The site addressed here sets a mixed chemical problem. Broad aromatic and aliphatic side chains lie exposed on strands and helices, which calls for a greasy, well-fitted partner, but acidic and basic groups are scattered among them, so a binder must cover the apolar surface without burying a charge unpaired or setting it against its like. The target was the ribosomal silencing factor RsfS from Pseudomonadota, a protein family that binds the large ribosomal subunit and hinders its joining to the small one. The binder was a nanobody of 116 residues. Every structure and every binding effect described below was computed; none was measured.

Target, RsfS: MTNLSQAQQSVASPPPSASDLQLAEAGKLHALVMQSLDDDQAQEVVSIPLAGKSNIADFMVIASGRSTRQVASMAQKLAERIKEAGGSARIEGLTNADWVLIDAGDVIVHLFRPEVRSFYNLERMWAFGDAPEAPNA

Starting nanobody: QVQLVESGGGLVRTGGSLRLSCAASGSISSLSIMKWYRQAPGLQREWIATILSERLIFYASSVEGRFTGSRENEETVYLYLNNLEPEDTAVYYCEVVGGRYGERYWGQGTQVTVSS

This is the structural model for those sequences.
């Protein structure tokens, strides 16, 4: 047992939840997001690092749900799990849930129904340096 | 049906600034993607910026630091063009991608001309 354990004791005797330190380190919020989507059986999860592309976040994560109900449920559970871990998340698009955006600061999450995902094609926009197909007509 | 109207273009000298706006008429879903493009004579249309939300705005490297996008509400976005150079001369277009099937709507464009 070392004095380094004391940094984790700053929040008291109940295990101070890993939330205070878990989300402060790069990658921990991302890992929580990926685990949450996996726990809720999200499909075709794609993670796009934004280093070298934008300073606005560390990762853009895109995934599908099988129905608008699953998309909405995954979004709400993700936001709850982020909040429980000491973070915050803003959800947009929840009413229709064809596409839901969860802005968690360092990680941005997009949840789609599969057909809607293909029409928006966000993976290509972010992964290829945000060079979307321009209309040629 | 959604119609988009760009405005704010014009003639400006090198180093000058303009503010472009794109206003939608009609219903747009609360979550949509608004984008700016430009097309110079004889060239392919070039992506400039993607405005996903008030916070999430992404830029082409060719304009990053000089151009700033903003989204005022679901129906209106702006593009602030600063430190303009002659190579910025183009017709500037906005596009909205939204709705259940990612419907795409384009404006007619607004001409920006940068003189030496």
């Amino acid at each position: 047992m070392t004095n380094l354990s004391q940094a984790q004791q700053s929040v008291a005797s109940p295990p101070p939840s890993a939330s205070d330190l878990q989300l402060a380190e790069a990658g921990k919020l991302h890992a929580l997001v990926m685990q949450s989507l996996d726990d809720d059986q999200a499909q075709e999860v794609v993670s796009i690092p934004l280093a070298g592309k934008s300073n606005i976040a560390d990762f853009m994560v895109i995934a599908s749900g099988r129905s608008t109900r699953q998309v909405a449920s995954m979004a709400q559970k993700l936001a709850e799990r982020i909040k429980e871990a000491g973070g915050s998340a803003r959800i947009e698009g929840l009413t229709n849930a064809d596409w839901v955006l969860i802005d968690a600061g360092d990680v941005i999450v997009h949840l789609f129904r599969p057909e809607v995902r293909s029409f928006y094609n966000l993976e290509r926009m972010w992964a290829f340096g945000d060079a979307p197909e321009a209309p040629n007509a | 049906q959604v119609q988009l109207v760009e405005s704010g273009g014009g003639l400006v000298r090198t180093g000058g600034s303009l503010r472009l706006s794109c206003a939608a008429s009609g219903s747009i879903s609360s979550l949509s993607i608004m984008k700016w493009y430009r097309q110079a004579p004889g060239l392919q249309r070039e992506w400039i910026a993607t405005i996903l939300s008030e916070r999430l705005i992404f830029y082409a490297s060719s304009v990053e630091g000089r151009f700033t996008g903003s989204r005022e509400n679901e129906e209106t976005v702006y593009l602030y063009l600063n430190n303009l150079e002659p190579e910025d001369t183009a017709v500037y277009y906005c596009e909205v991608v939204g709705g259940r099937y990612g419907e795409r709507y384009w404006g007619q464009g607004t001409q920006v001309t940068v003189s030496s």

Residues are numbered sequentially along each chain, so nanobody positions do not follow an antibody numbering scheme. In the starting model, L31 and I33 of CDR1 lay against the target's strand residue W99, with L31 also reaching E92 and L101 and I33 reaching the helix residue Y120. In CDR2, L52 met W99, L56 sat among I56, L101 and I108, and F58 covered S54, I56 and W126. R55 paired with the target's D103 and hydrogen-bonded to the backbone of I56 and G105. In CDR3, V97 and Y101 met Y120 and F119, the backbone of G99 hydrogen-bonded to Y120, and R100 paired with D98. Each step below was made on the current lead, which at first was this starting design.

The first step was the CDR2 substitution L52->S, which was predicted to impair binding severely. The leucine had rested on the target's W99, whereas the serine variant could not be placed on the target with confidence, so its own contacts cannot be described. A likely reason is that a small polar side chain is a poor replacement for an aliphatic one beside a tryptophan. The starting design remained the current lead.

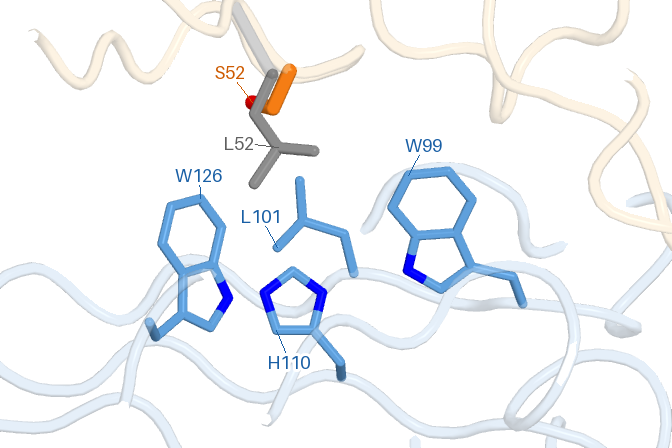
Close-up of L52->S, laid onto the earlier design's pose, near target residues W99, L101, H110 and W126; the old side chain is gray, the new one orange and the target's residues blue. In every panel, a dashed line is a polar contact in that particular model; the text follows the consensus of the predictions, so the two can differ.

The second step, F58->K, also fell in CDR2 and was predicted to impair binding. F58 had covered the target's S54, I56 and W126. The lysine stayed against W126 and gained hydrogen bonds from its side chain to the backbone of M125 and G129, but it gave up S54 and I56. Nearby, the binder's L56 exchanged its contact with L101 for one with W126. The new polar bonds apparently did not repay the loss of an aromatic side chain from a largely apolar patch. The lead was unchanged.

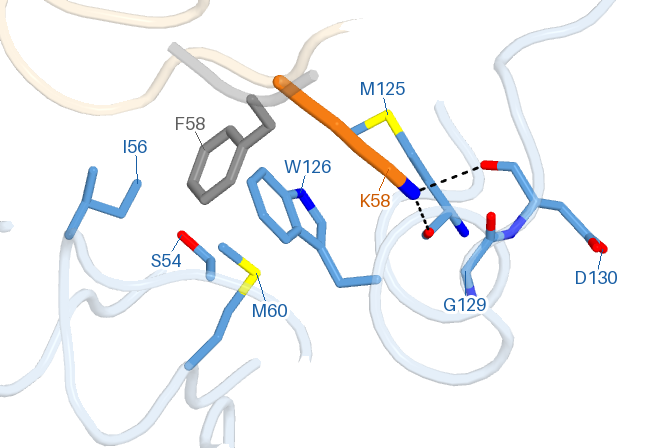
Close-up of F58->K with target residues S54, I56, M60, M125, W126, G129 and D130.

The third step returned to position 52 with L52->V, and binding was again predicted to be impaired severely. Valine is apolar like leucine, yet this variant too had no reliable placement, and the contact of L52 with the target's W99 could not be shown to survive. Since valine and serine are both smaller than leucine, side-chain size may matter here as well as greasiness. The starting design was kept once more.

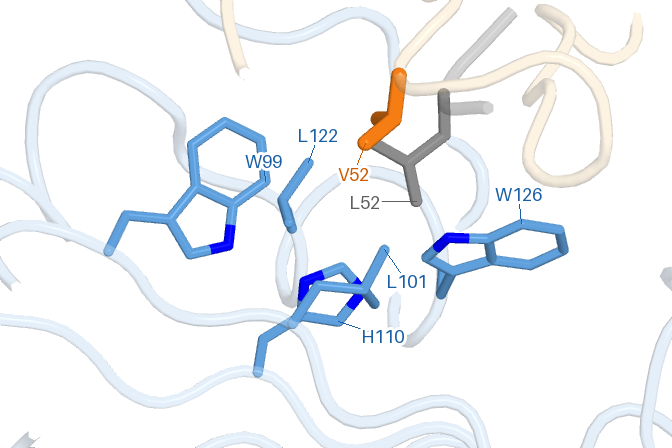
Close-up of L52->V with target residues W99, L101, H110, L122 and W126.

The fourth step, S53->T, changed the neighboring CDR2 residue and was predicted to improve binding. S53 had only grazed the target's E92; T53 lay lightly near both E92 and L101. The modelled pose shifted, and the framework residue Y37 lost its contact with the target's A134. Threonine keeps the hydroxyl of serine and adds a methyl group, which may suit a spot between an acidic and an aliphatic residue, though such light contacts explain the gain only in part. The substitution was carried forward, and the design with T53 became the current lead.

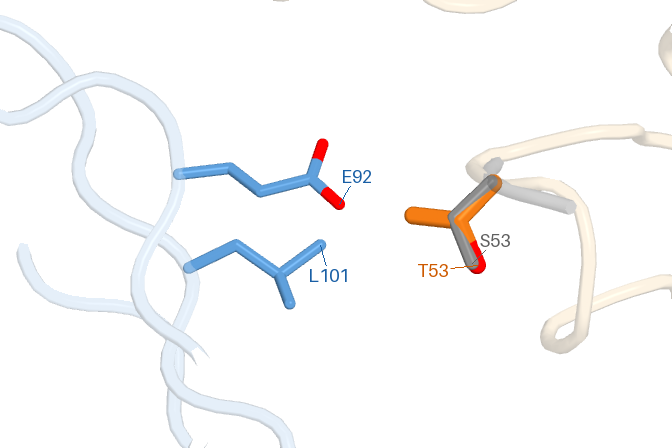
Close-up of S53->T with target residues E92 and L101.

The fifth step, R104->N, lay near the end of CDR3 and was predicted to impair binding severely. R104 had been in light contact with the target's F119 and D130, while N104 grazed F119 alone. The losses spread through the loop: the backbone hydrogen bond from G99 to Y120 disappeared, as did the contact between Y101 and F119. Removing a positive charge from the neighborhood of the acidic D130 may have contributed. The lead with T53 stood.

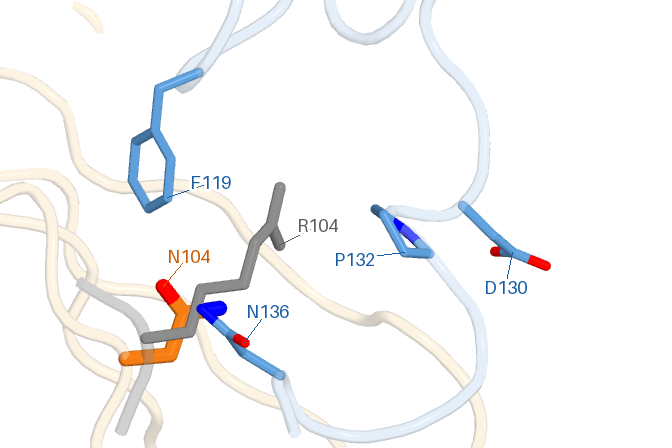
Close-up of R104->N with target residues F119, D130, P132 and N136.

The sixth step paired two substitutions, I33->A in CDR1 and G102->F in CDR3, and was predicted to leave binding essentially unchanged. I33 had packed against the target's W99, Y120 and M125; A33 retained only a slight touch on W99. F102, by contrast, filled space that the glycine had left open and met D98, V116 and Y120. Y37 gained P132, but the G99 backbone bond to Y120 and the Y101 contact with F119 were lost. New aromatic contacts may have offset the trimmed isoleucine, but the pair was not separated, so neither effect can be sized. It was not carried forward.

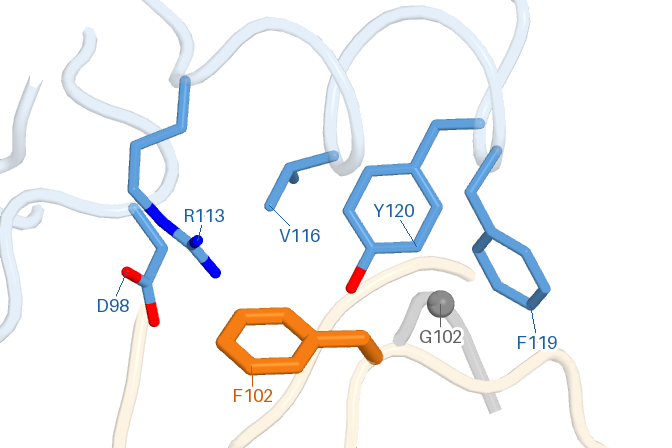
Close-up of G102->F with target residues D98, R113, V116, F119 and Y120.

The seventh step joined two adjacent CDR3 substitutions, V97->I and G98->S, and was predicted to improve binding. V97 had packed on the target's Y120, and I97 did the same with a slightly larger aliphatic side chain. Residue 98 touched Y120 only lightly, both as glycine and as serine. Isoleucine offers more apolar surface to the tyrosine ring, which may have helped, but the contacts barely changed and the two substitutions were not tested apart, so the gain belongs to the pair. Both were carried forward, giving a current lead with T53, I97 and S98.

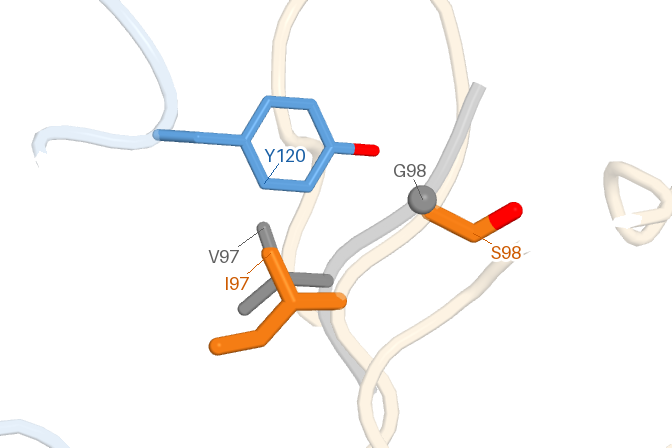
Close-up of V97->I and G98->S with target residue Y120.

The eighth step, L31->D in CDR1, was predicted to impair binding severely. L31 had been among the most embedded residues of the binder, lying against the target's E92, G93, W99, V100 and L101. With aspartate there, no dependable placement was obtained. The chemistry offers a plausible reason: a negative charge replaced an aliphatic side chain on a mostly apolar surface, close to the target's own acidic E92. L31 was retained.

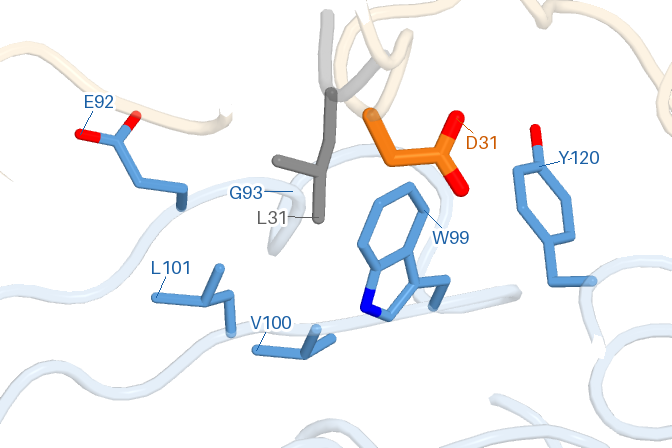
Close-up of L31->D, laid onto the earlier design's pose, near target residues E92, G93, W99, V100, L101 and Y120.

The ninth step, S32->A, altered the next residue of CDR1 and was predicted to make almost no difference to binding. Serine and alanine alike only brushed the target's W99, and no other contact changed. The serine hydroxyl therefore seems to have contributed little at this place. The lead kept S32.

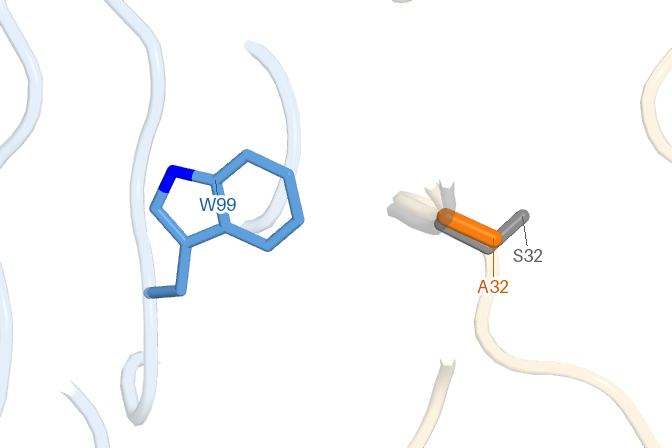
Close-up of S32->A with target residue W99.

The tenth step, G102->N in CDR3, was predicted to impair binding severely. G102 had sat lightly by the target's F119 and Y120, whereas N102 packed directly on F119 and Y101 lost its own contact with that residue. T53 moved into firmer contact with E92. One possible reading is that a polar side chain was poorly suited to the aromatic F119; the displacement of Y101 cannot be the whole explanation, because the same contact had vanished in the neutral step that introduced F102. Glycine stayed in the lead.

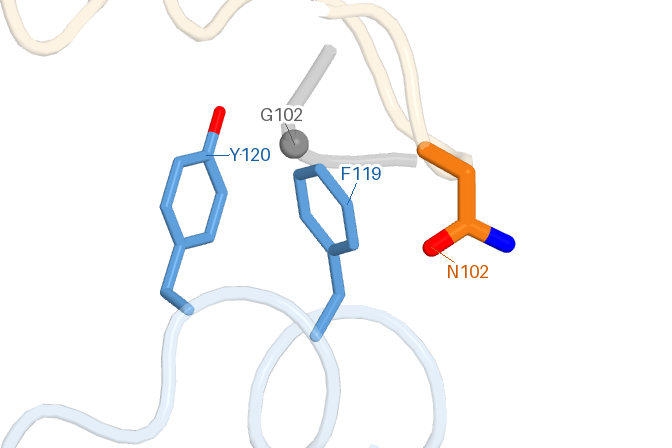
Close-up of G102->N with target residues F119 and Y120.

The eleventh step, L56->F in CDR2, was predicted to impair binding severely. L56 had nestled among the target's I56, L101, D103 and I108. F56 kept I56 and I108 and reached M60, but left L101 and D103, and the pose shifted. The binder's F58 then lost S54 and I56, although R55 gained a contact with I56. The larger aromatic ring probably fitted this pocket less well than leucine and disturbed its neighbor. L56 was kept.

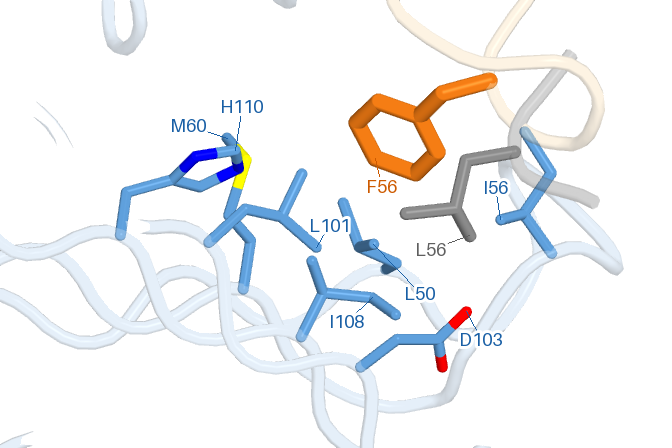
Close-up of L56->F with target residues L50, I56, M60, L101, D103, I108 and H110.

The twelfth step combined L52->W in CDR2 with Y101->I in CDR3 and was predicted to impair binding. The tryptophan kept the target's W99 and L101 and added H110, L122 and M125, while I101 still packed on F119. R100 also formed a salt bridge with the target's E115. These contacts look richer than before, so they do not explain the decline. The bulk of W52 or the loss of the ring at position 101 could be responsible, but the pair does not tell them apart. The lead was unaltered.

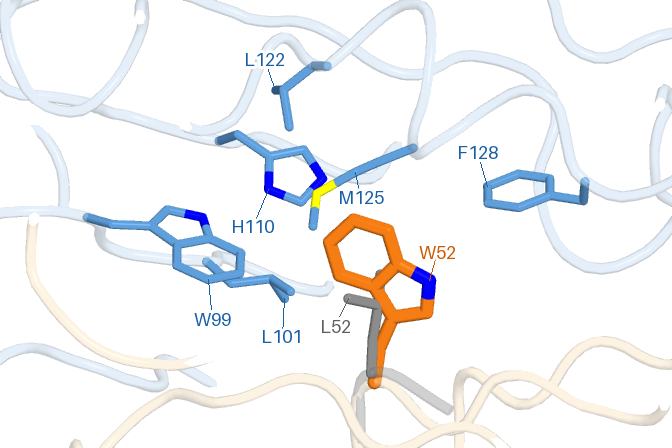
Close-up of L52->W with target residues W99, L101, H110, L122, M125 and F128.

The thirteenth step, Y101->H, tested the CDR3 position alone and was predicted to have a negligible effect on binding. Like the tyrosine, H101 packed on the target's F119. L52 lost its contact with W99, with no clear penalty. A second aromatic side chain was evidently tolerated against the phenylalanine, but it brought no advantage, and Y101 was retained.

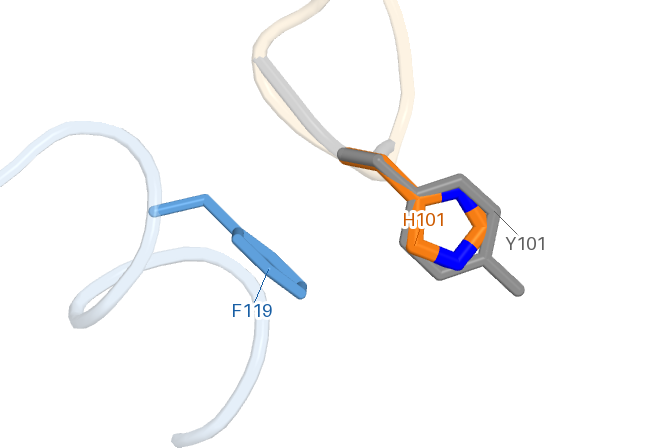
Close-up of Y101->H with target residue F119.

The fourteenth step, G102->I, was predicted to impair binding severely. The glycine's light contacts with the target's F119 and Y120 gave way to a variant that could not be positioned with confidence. Isoleucine is bulky close to the backbone, which may suit this part of the loop badly, but no contacts are available to test that idea. G102 remained in the lead.

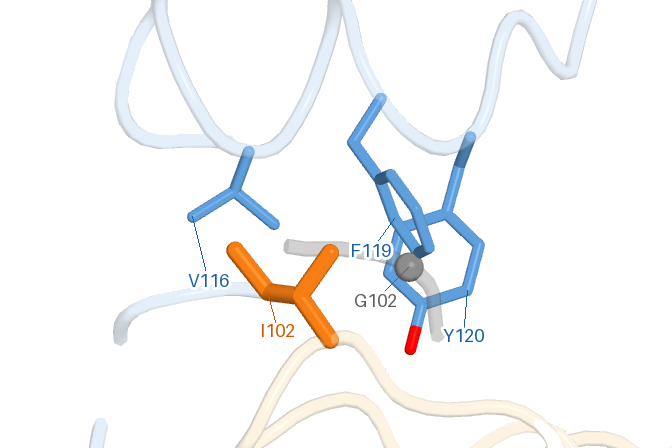
Close-up of G102->I with target residues V116, F119 and Y120.

The fifteenth step paired T50->S in CDR2 with I97->V in CDR3 and was predicted to impair binding. Residue 50 had no steady contact with the target before or after. V97 still packed on Y120, R104 gained a salt bridge with E133, and L52 lost W99. The smaller aliphatic side chain at 97 may have cost something, in keeping with the earlier gain from the pair I97 and S98, but T50->S changed at the same time and the blame cannot be assigned. Neither substitution was adopted.

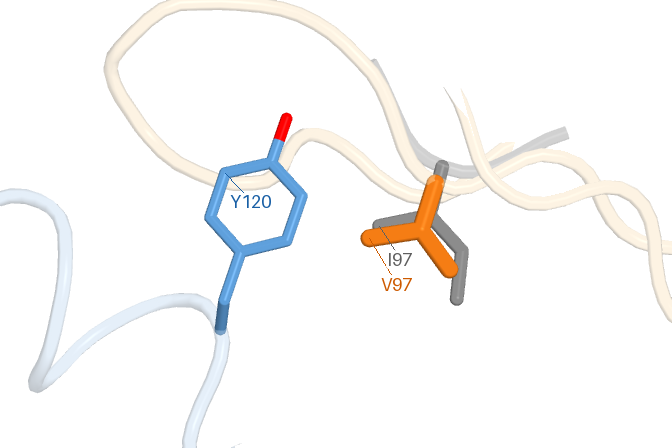
Close-up of I97->V with target residue Y120.

The sixteenth step, S32->N in CDR1, was predicted to improve binding. N32 touched the target's W99 as lightly as S32 had. The visible change lay elsewhere: R100 of CDR3 gained a salt bridge with E115. That pairing of opposite charges may have helped, although it had also appeared alongside W52 and I101 in a weaker predicted binder, so it is not sufficient by itself. N32 was carried forward.

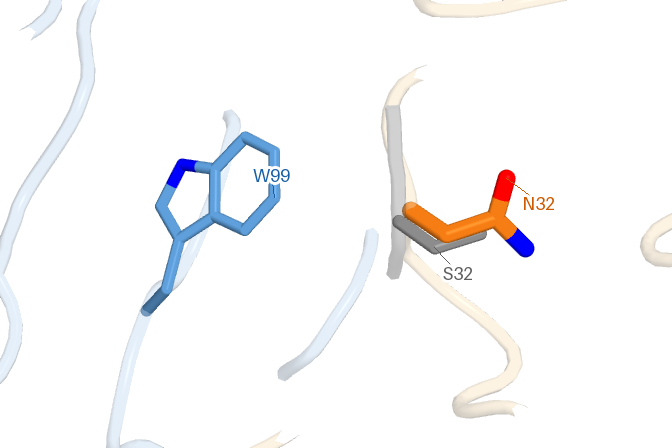
Close-up of S32->N with target residue W99.

The best design overall was this last lead, which differed from the start by S32->N, S53->T, V97->I and G98->S. Together these were predicted to improve binding by a large margin over the starting nanobody.

Final nanobody: QVQLVESGGGLVRTGGSLRLSCAASGSISSLNIMKWYRQAPGLQREWIATILTERLIFYASSVEGRFTGSRENEETVYLYLNNLEPEDTAVYYCEVISGRYGERYWGQGTQVTVSS

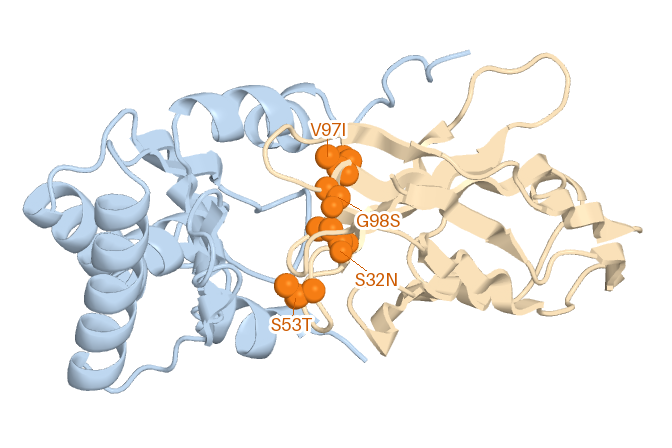
The whole final complex, with the target pale blue, the binder pale orange, and the side chains that differ from the start shown as orange spheres.

Taken together, the predictions favor a binder that presents a nearly continuous apolar face to this target while placing its charges selectively. Binder position 31 should be aliphatic, to cover the target's W99 and L101, and should not be acidic next to E92. Position 52 favors leucine: serine and valine were both strongly unfavorable, and tryptophan did not help in the one pair that contained it. Position 56 also favors leucine over phenylalanine among I56, L101 and I108, whereas position 58 favors an aromatic residue over lysine against I56 and W126.

In CDR3, an aliphatic residue at 97 suits Y120, with isoleucine probably preferable to valine, though both relevant tests included a second change. An aromatic residue at 101 suits F119. Glycine is the safest choice at 102, since asparagine and isoleucine were predicted to be harmful; phenylalanine was tolerated only together with I33->A. Arginine at 104 is worth keeping near D130, at least in preference to asparagine. R55, which was never varied, kept its pairing with D103 in the final model, and R100 paired with E115. At the lightly touching positions 32 and 53, asparagine and threonine were favored, a reminder that small polar changes at the rim can matter even when the contacts only partly show why.